The target is an Immunity protein 63 domain-containing protein from Flavobacteriaceae.

Target sequence: MDILEIEKIIKNFSDLSFIGLSFKLPVYTEGDFYIIGVDYEDKIGVNHSNHSVYSLSESILFINSSLNQLLDCLLFFTKNFDFQEEYSDTLRSEKLKTIKSHFLKIDTPCLDSNTWWSYILEQVEEGIL

Starting antibody Fv, with each chain numbered sequentially: VH: EVQLVQSGAEVKKPGASVKVSCKASGYRFLLYALHWVRQAPGQGLEWIGGINPRESKAFYRRKFQGRVTMTADTSTSTVYMELSSLRSEDTAVYYCARQDVSVKAFEYWGQGTLVTVSS VL: DVQVTQSPSSLSASVGDRVTITCRSSESIDDDRDGNRLSWYLHKPGKAPQLLIYEISSLLSGVPDRFSGSGSGTDFTLTISSLQPEDFATYYCQQKYNGVRTFGQGTKVEIK

The two are predicted to dock like this:
Amino acid sequence: MDILEIEKIIKNFSDLSFIGLSFKLPVYTEGDFYIIGVDYEDKIGVNHSNHSVYSLSESILFINSSLNQLLDCLLFFTKNFDFQEEYSDTLRSEKLKTIKSHFLKIDTPCLDSNTWWSYILEQVEEGIL
Amino acid sequence: EVQLVQSGAEVKKPGASVKVSCKASGYRFLLYALHWVRQAPGQGLEWIGGINPRESKAFYRRKFQGRVTMTADTSTSTVYMELSSLRSEDTAVYYCARQDVSVKAFEYWGQGTLVTVSS
Amino acid sequence: DVQVTQSPSSLSASVGDRVTITCRSSESIDDDRDGNRLSWYLHKPGKAPQLLIYEISSLLSGVPDRFSGSGSGTDFTLTISSLQPEDFATYYCQQKYNGVRTFGQGTKVEIK
């Protein structure tokens, strides 16, 4: 997967923000990564070798096994969870179960411990996100 | 190592506002919410609310609704708690705290900030 | 909001004594997603609170095994099997319910 393919995929999403994660054009190379966007100050990169997506800061944090799987996860999340709503514990837990179940079908590794999604879903469970 | 370092003691008059800061280090700031807990003299611990650095999304105990505002600055890894319309019963040590993903309880605490409200 | 009541408010004990502190909540924490969000803290004057027990009975790494937690529903217990000099402090239980964290009023454990 090269820069042109990545830009073609993210071009339709360049105006969207997903809880702070946004895609930015142009895509450029930095070290072992194609930089495709940001999550606040953290860069979002696609690894040249394995094509997986990472959040890059002082440490490297796995997000998804591919860009298309990231997009599928982001779209499913936003369709099924509204950050403006106040959910009861019961309803919040039911929505989390639905999201986690679907994420495992999209990309099983994204819910391993110490992944970007694992921290996001913990914040949802905590009731603060 | 995770550290939460708070701003220094404050002395305020009734009706004023106070803004306490909590600077985080030793972890990726964006991945965790921060909470505020206080203890008035001779009283127990009292949770005030919490804030997620993402969108500065905050949730407050109803008692404090309308008087408290929490904000986050991701560029400096710092959260702020501002309490307005201060009364003498707001005299307390104010702590910031962070829970852990696996522990799900307040494992990490700031050193505390004494806020004194007196005429 | 949830009400959380500890018993006793204070107690006097000697080194080596078994100490039991109870925590009662006005709302049940069952086995749902927030049902395991009951924790115990130790607090000494001039220091930040210290977590001892999370999820009712899980001992935080580095906390001595003389501390144990138990309970379900609305009734929870912290036990210190053999009180040590460093255990004289105020203890708090804390419950999470619908995102709200509520501490008990505290139990002061004093040397006899």

All structures and binding effects described here are computed, not measured.

The first variant carries L:Arg37Tyr, in CDR-L1 of the light chain. Judged against the starting design, its predicted hold on the target is neither firmer nor looser. The arginine forms a salt bridge with target Glu122, whereas the tyrosine hydrogen-bonds to Glu125, one helical turn along (target residues take no H: or L: prefix). One polar contact seems to stand in for the other. The starting design remains the parent, meaning the best design so far and the basis of the next variant.

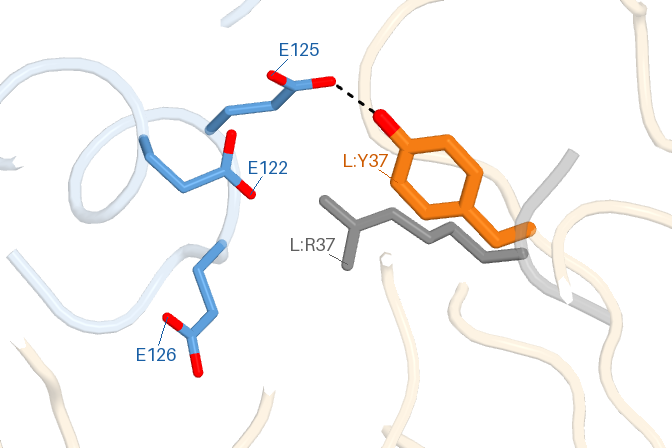
L:Arg37Tyr beside Glu122, Glu125 and Glu126, with the old side chain gray, the new one orange and target residues blue. The close-ups each come from a single predicted structure, whose polar contacts are dashed; the discussion ignores those that don't recur across predictions.

Engineered into the parent, L:Asn98Val in CDR-L3 is predicted to preserve binding. The asparagine rests against Asp89 and makes hydrogen bonds with it, while valine keeps only the packing. Nearby, L:Lys96 loses its bonds to the target backbone, but H:Asn52 gains one to Ile128. The changes appear to balance, and the substitution is not kept.

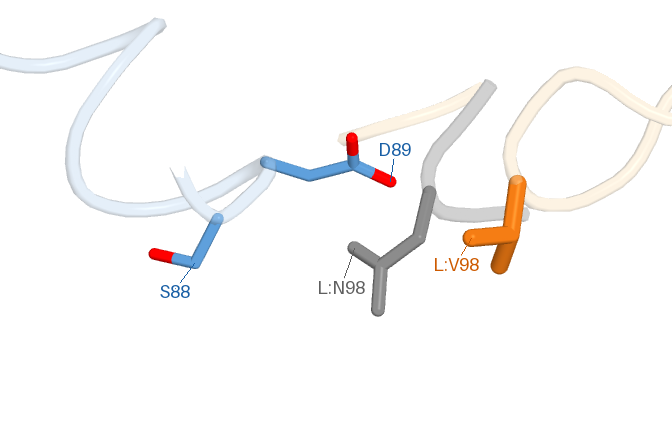
L:Asn98Val with target Ser88 and Asp89.

Relative to the parent, the pair H:Gln99Leu and L:Asn98Tyr weakens the modelled association. In CDR-H3, the glutamine lies against Glu126, but leucine finds no lasting contact. The tyrosine still touches Asp89, though without the asparagine's hydrogen bonds. Either loss could matter, and this variant cannot separate them.

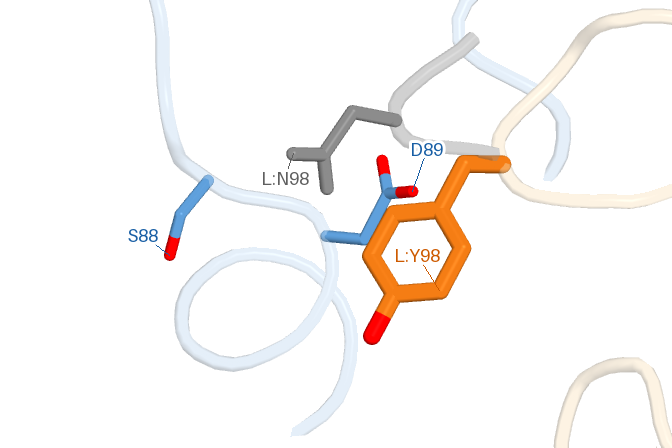
L:Asn98Tyr with target Ser88 and Asp89.

With H:Arg28Gln in CDR-H1, the antibody is expected to bind far more loosely. The arginine does several jobs on the target's strands and an adjoining loop: it pairs with Asp42, hydrogen-bonds to the Ser55 side chain and the backbones of Ser55 and Ser59, and leans on Leu61. The variant has no reliable bound structure, but a shorter, neutral glutamine presumably cannot sustain that network.

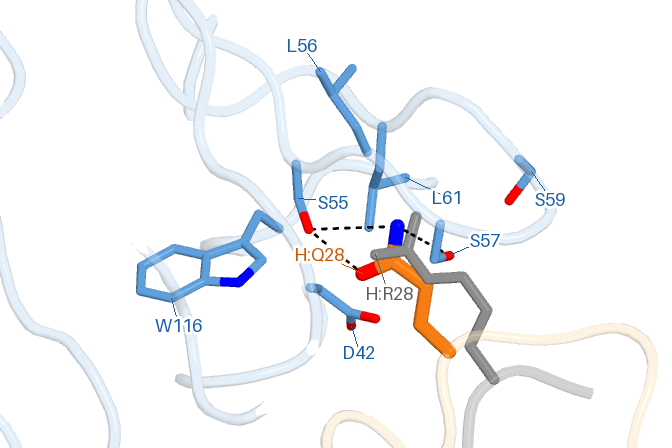
H:Arg28Gln among target Asp42, Ser55, Ser59 and Leu61.

The next variant combines H:Gly50Arg and H:Arg54Asn in CDR-H2, and its computed hold is far looser than the parent's. H:Gly50 only grazes Ile128, while H:Arg54 forms a salt bridge with Asp39, bonds to the Ile19 backbone and lies against Ile120. The variant cannot be placed on the target with confidence. Crowding where the glycine was, loss of the H:Arg54 contacts, or both could be responsible.

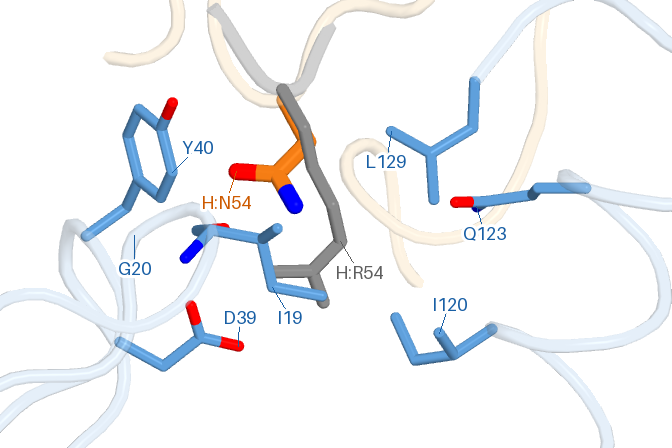
H:Arg54Asn laid onto the parent's pose, near target Ile19, Asp39 and Ile120.

Introducing H:Glu55Asn, also in CDR-H2, loosens predicted binding. The glutamate hydrogen-bonds to Tyr40 through both side chain and backbone; asparagine makes neither bond and touches Leu129 instead. Its neighbour H:Arg54 picks up Tyr40 but loses its bond to the Ile19 backbone, so the cost may include a disturbance of the surrounding loop.

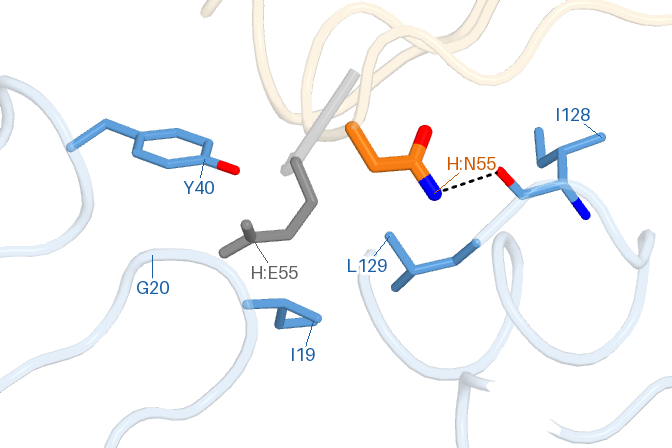
H:Glu55Asn with target Ile19, Tyr40 and Leu129.

Compared with the parent, H:Arg54Val greatly weakens the predicted association. No trustworthy complex emerges, but a short, branched hydrocarbon can offer neither a charge to Asp39 nor a side-chain hydrogen bond to the Ile19 backbone. Replacing this arginine is thus enough for a large loss even with H:Gly50 untouched.

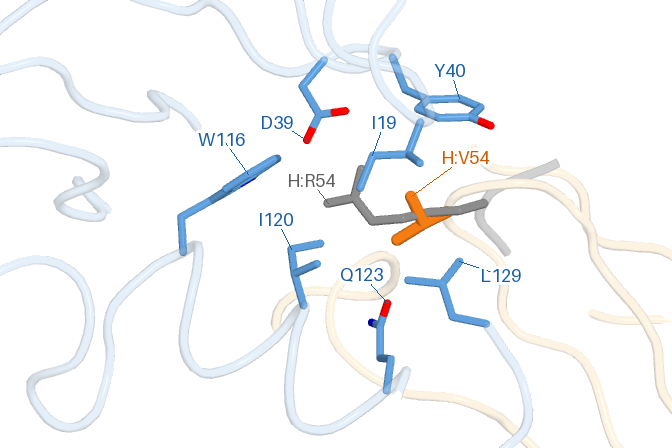
H:Arg54Val laid onto the parent's pose, near target Ile19, Asp39, Tyr40 and Ile120.

Once L:Arg101Ser is made in CDR-L3, the antibody is predicted to bind more tightly. The arginine forms a salt bridge with Glu126 and a hydrogen bond to its backbone, whereas serine has no persistent contact with the target. However, L:Lys96 now forms its own salt bridge with Glu126. Perhaps the parent crowds too much positive charge around this glutamate, and a small neutral residue lets the lysine take over. This variant becomes the parent.

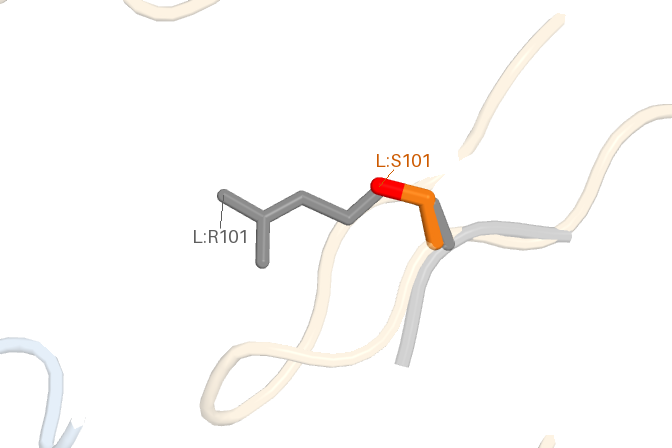
L:Arg101Ser, with the old binder laid onto the new pose and no target residue close enough to draw.

Judged against this new parent, H:Arg54Trp gives a far looser predicted hold. The arginine here lies against both Ile120 and Leu129 while keeping its polar links to Asp39 and Ile19. The variant's placement is too uncertain to read contacts from. Since tryptophan fares poorly just as valine does, the likely requirement is a positive charge on a long, flexible stem, which hydrophobic bulk cannot replace.

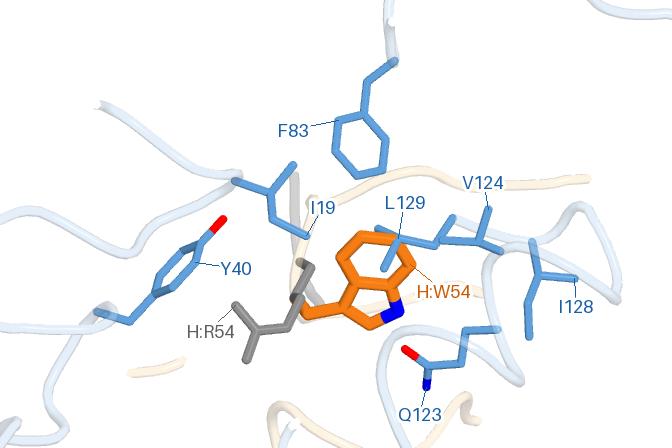
H:Arg54Trp laid onto the parent's pose, near target Ile19, Tyr40, Gln123 and Leu129.

Built into CDR-H1, H:Leu30Asp sharply loosens computed binding. The leucine sits against Asp39 and Tyr40, and no dependable pose is found for its replacement. Aspartate would remove nonpolar surface from the tyrosine ring and bring a negative charge close to Asp39 and Asp42, a plausible double penalty.

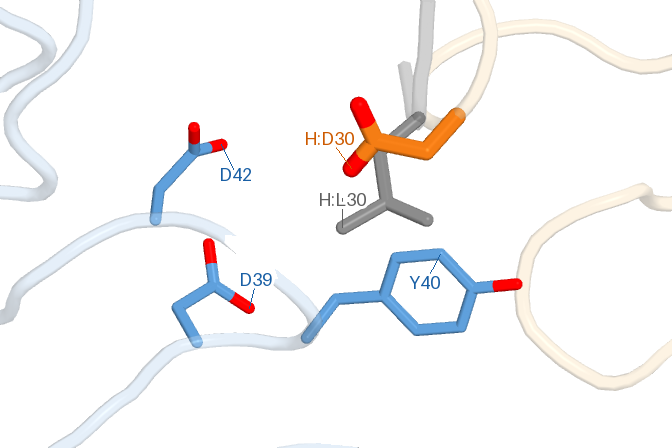
H:Leu30Asp with target Asp39, Tyr40 and Asp42.

Relative to the parent, H:Arg28Phe weakens the modelled association. The ring occupies the same patch, against Ser57, Ser59 and Leu61, but the Asp42 salt bridge and the hydrogen bonds to the serines are gone. Taken with the glutamine variant, this suggests that neither packing nor neutral polarity matches arginine's combination of reach, charge and hydrogen-bond donors.

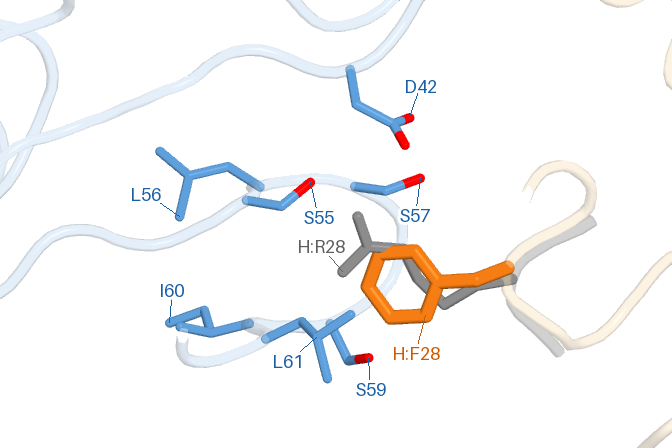
H:Arg28Phe among target Asp42, Ser57, Ser59 and Leu61.

With H:Asn52Phe in CDR-H2, the antibody is expected to bind much more loosely. The asparagine's compact amide links Gln123 and the backbone of Ile128 through hydrogen bonds. Phenylalanine merely presses against Gln123, probably leaving polar groups without partners in a space better suited to a small side chain.

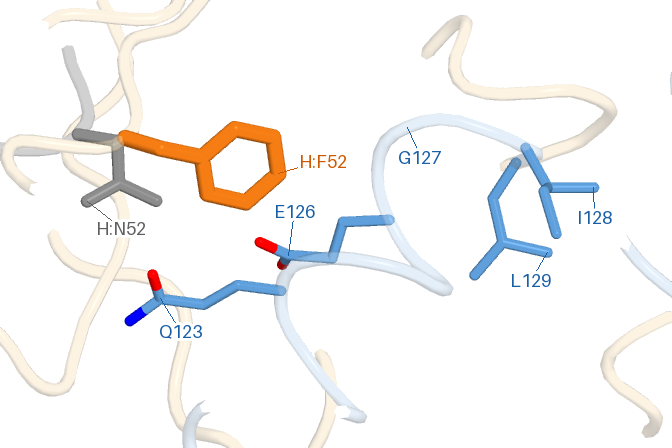
H:Asn52Phe with target Gln123, Gly127, Ile128 and Leu129.

Pairing H:Leu31Ile in CDR-H1 with H:Arg54Leu gives a predicted hold far looser than the parent's. H:Leu31 contacts both Leu61 and Tyr119, and its backbone bonds to Gln123. No convincing bound arrangement is available to show how isoleucine would fit. Losing the charge and hydrogen bonding of H:Arg54 could account for the result alone, so the effect of the isoleucine remains unknown.

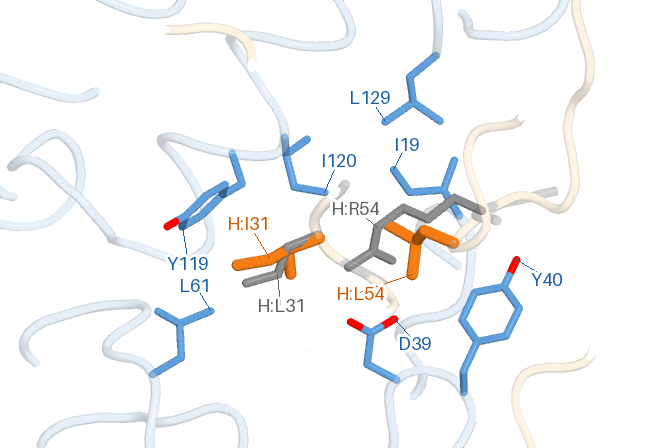
H:Leu31Ile and H:Arg54Leu laid onto the parent's pose, near target Asp39, Leu61, Tyr119 and Ile120.

Engineered into the current parent, L:Arg37Tyr tightens predicted binding. The Glu122 salt bridge is again given up, but this time the ring lies against Glu126, and H:Asn52 gains a contact with Leu129. The same substitution made no real difference in the starting design, and the two backgrounds differ only by L:Arg101Ser. Removing that arginine may leave Glu126 accessible to the tyrosine. The variant is carried forward as the parent.

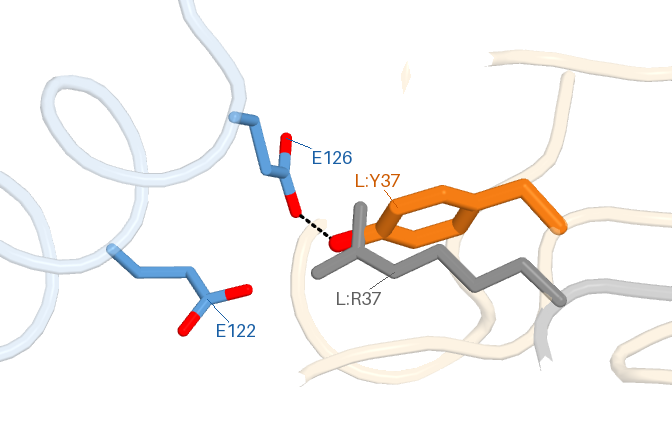
L:Arg37Tyr with target Glu122 and Glu126.

Compared with that parent, H:Asn52Val weakens the computed association. Valine nestles against Ile128 and Leu129 but cannot make the hydrogen bonds to Gln123 and the Ile128 backbone. H:Leu30 also loses contact with Asp39, and H:Arg54 with Ile120. A small and a large nonpolar residue both fall short here, which points to the amide's hydrogen bonds as the valuable feature.

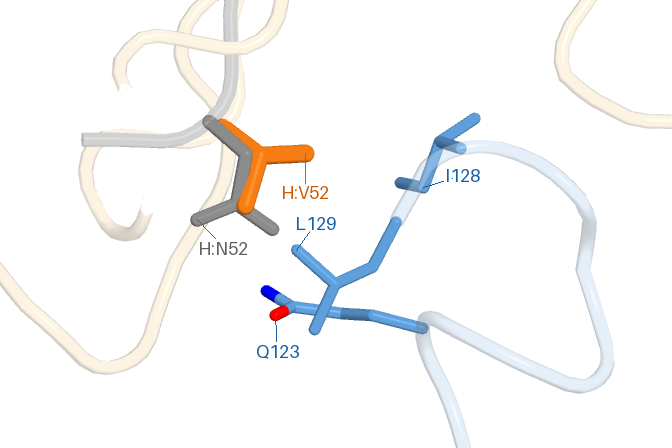
H:Asn52Val with target Gln123, Ile128 and Leu129.

Once L:Asn98Tyr and L:Gly99Val are made together in CDR-L3, the antibody is predicted to bind more tightly. The tyrosine trades a hydrogen bond to Asp89 for packing across Asp89 and Glu126. The valine keeps the glycine's main-chain bond to Glu126 and adds contact with Gly127. Farther off, H:Tyr32 and H:Glu55 gain hydrogen bonds to Tyr119 and Tyr40, respectively. Fuller coverage of the helix end may explain the gain, although neither substitution is tested alone. Both pass into the parent.

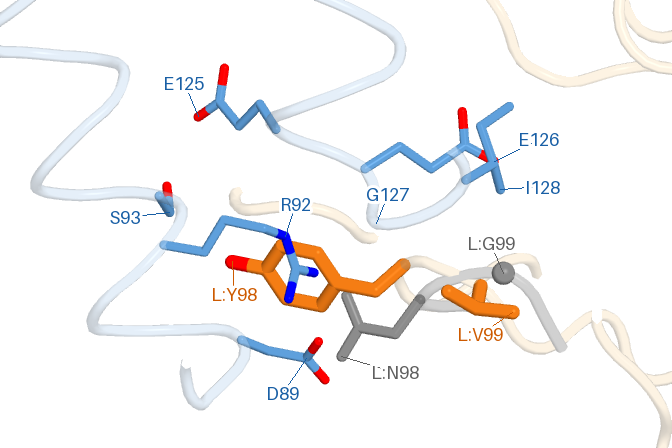
L:Asn98Tyr and L:Gly99Val with target Asp89, Glu126 and Gly127.

Judged against this parent, a variant with H:Phe59Ile in CDR-H2 and L:Tyr98Lys has about the same predicted hold. Isoleucine touches Ile128, as phenylalanine does. The lysine stays against Glu126, forms a salt bridge with Glu125 and hydrogen-bonds to Ser93, but it gives up Asp89 and comes close to the like-charged Arg92. These effects may cancel, or one substitution may mask the other. The parent is retained.

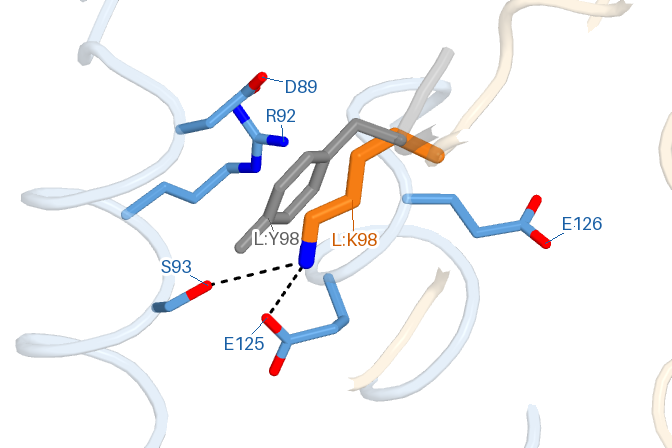
L:Tyr98Lys among target Asp89, Arg92, Ser93, Glu125 and Glu126.

The best design overall carries L:Arg37Tyr, L:Asn98Tyr, L:Gly99Val and L:Arg101Ser, with the heavy chain unchanged. It is predicted to bind far better than the starting design, and its interface is modelled with confidence.

Its sequence is: VH: EVQLVQSGAEVKKPGASVKVSCKASGYRFLLYALHWVRQAPGQGLEWIGGINPRESKAFYRRKFQGRVTMTADTSTSTVYMELSSLRSEDTAVYYCARQDVSVKAFEYWGQGTLVTVSS VL: DVQVTQSPSSLSASVGDRVTITCRSSESIDDDRDGNYLSWYLHKPGKAPQLLIYEISSLLSGVPDRFSGSGSGTDFTLTISSLQPEDFATYYCQQKYYVVSTFGQGTKVEIK

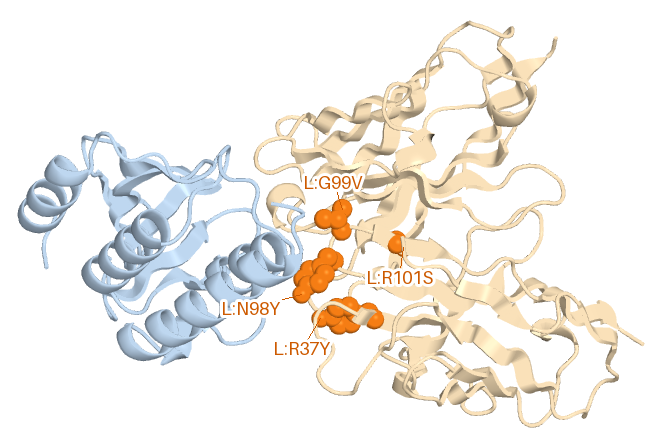
The whole final complex, with the target pale blue, the binder pale orange and the side chains that differ from the start as orange spheres.

The predictions favor a binder that meets two of this target's aspartates with arginines: H:Arg28 at Asp42 and H:Arg54 at Asp39, each combining a salt bridge with packing and hydrogen bonding to the target backbone. Around them, they favor a nonpolar H:Leu30 against Tyr40, a small amide at H:Asn52 for Gln123 and the Ile128 backbone, and H:Glu55 for hydrogen bonds to Tyr40. H:Leu31, H:Tyr32 and H:Val101 cover Tyr119, and H:Lys104 pairs with Glu122 and Glu126, though no variant isolates their contributions.

At the acidic helix end around Glu126, more positive charge is not always preferred. The favored arrangement leaves the salt bridges to H:Lys104 and L:Lys96, with a small L:Ser101 and, in that setting, an aromatic L:Tyr37 and the added bulk of L:Tyr98 with L:Val99. The predictions argue against replacing either of the two heavy-chain arginines with a neutral residue, putting an acid in place of H:Leu30, or exchanging the hydrogen bonds of H:Asn52 for nonpolar contact.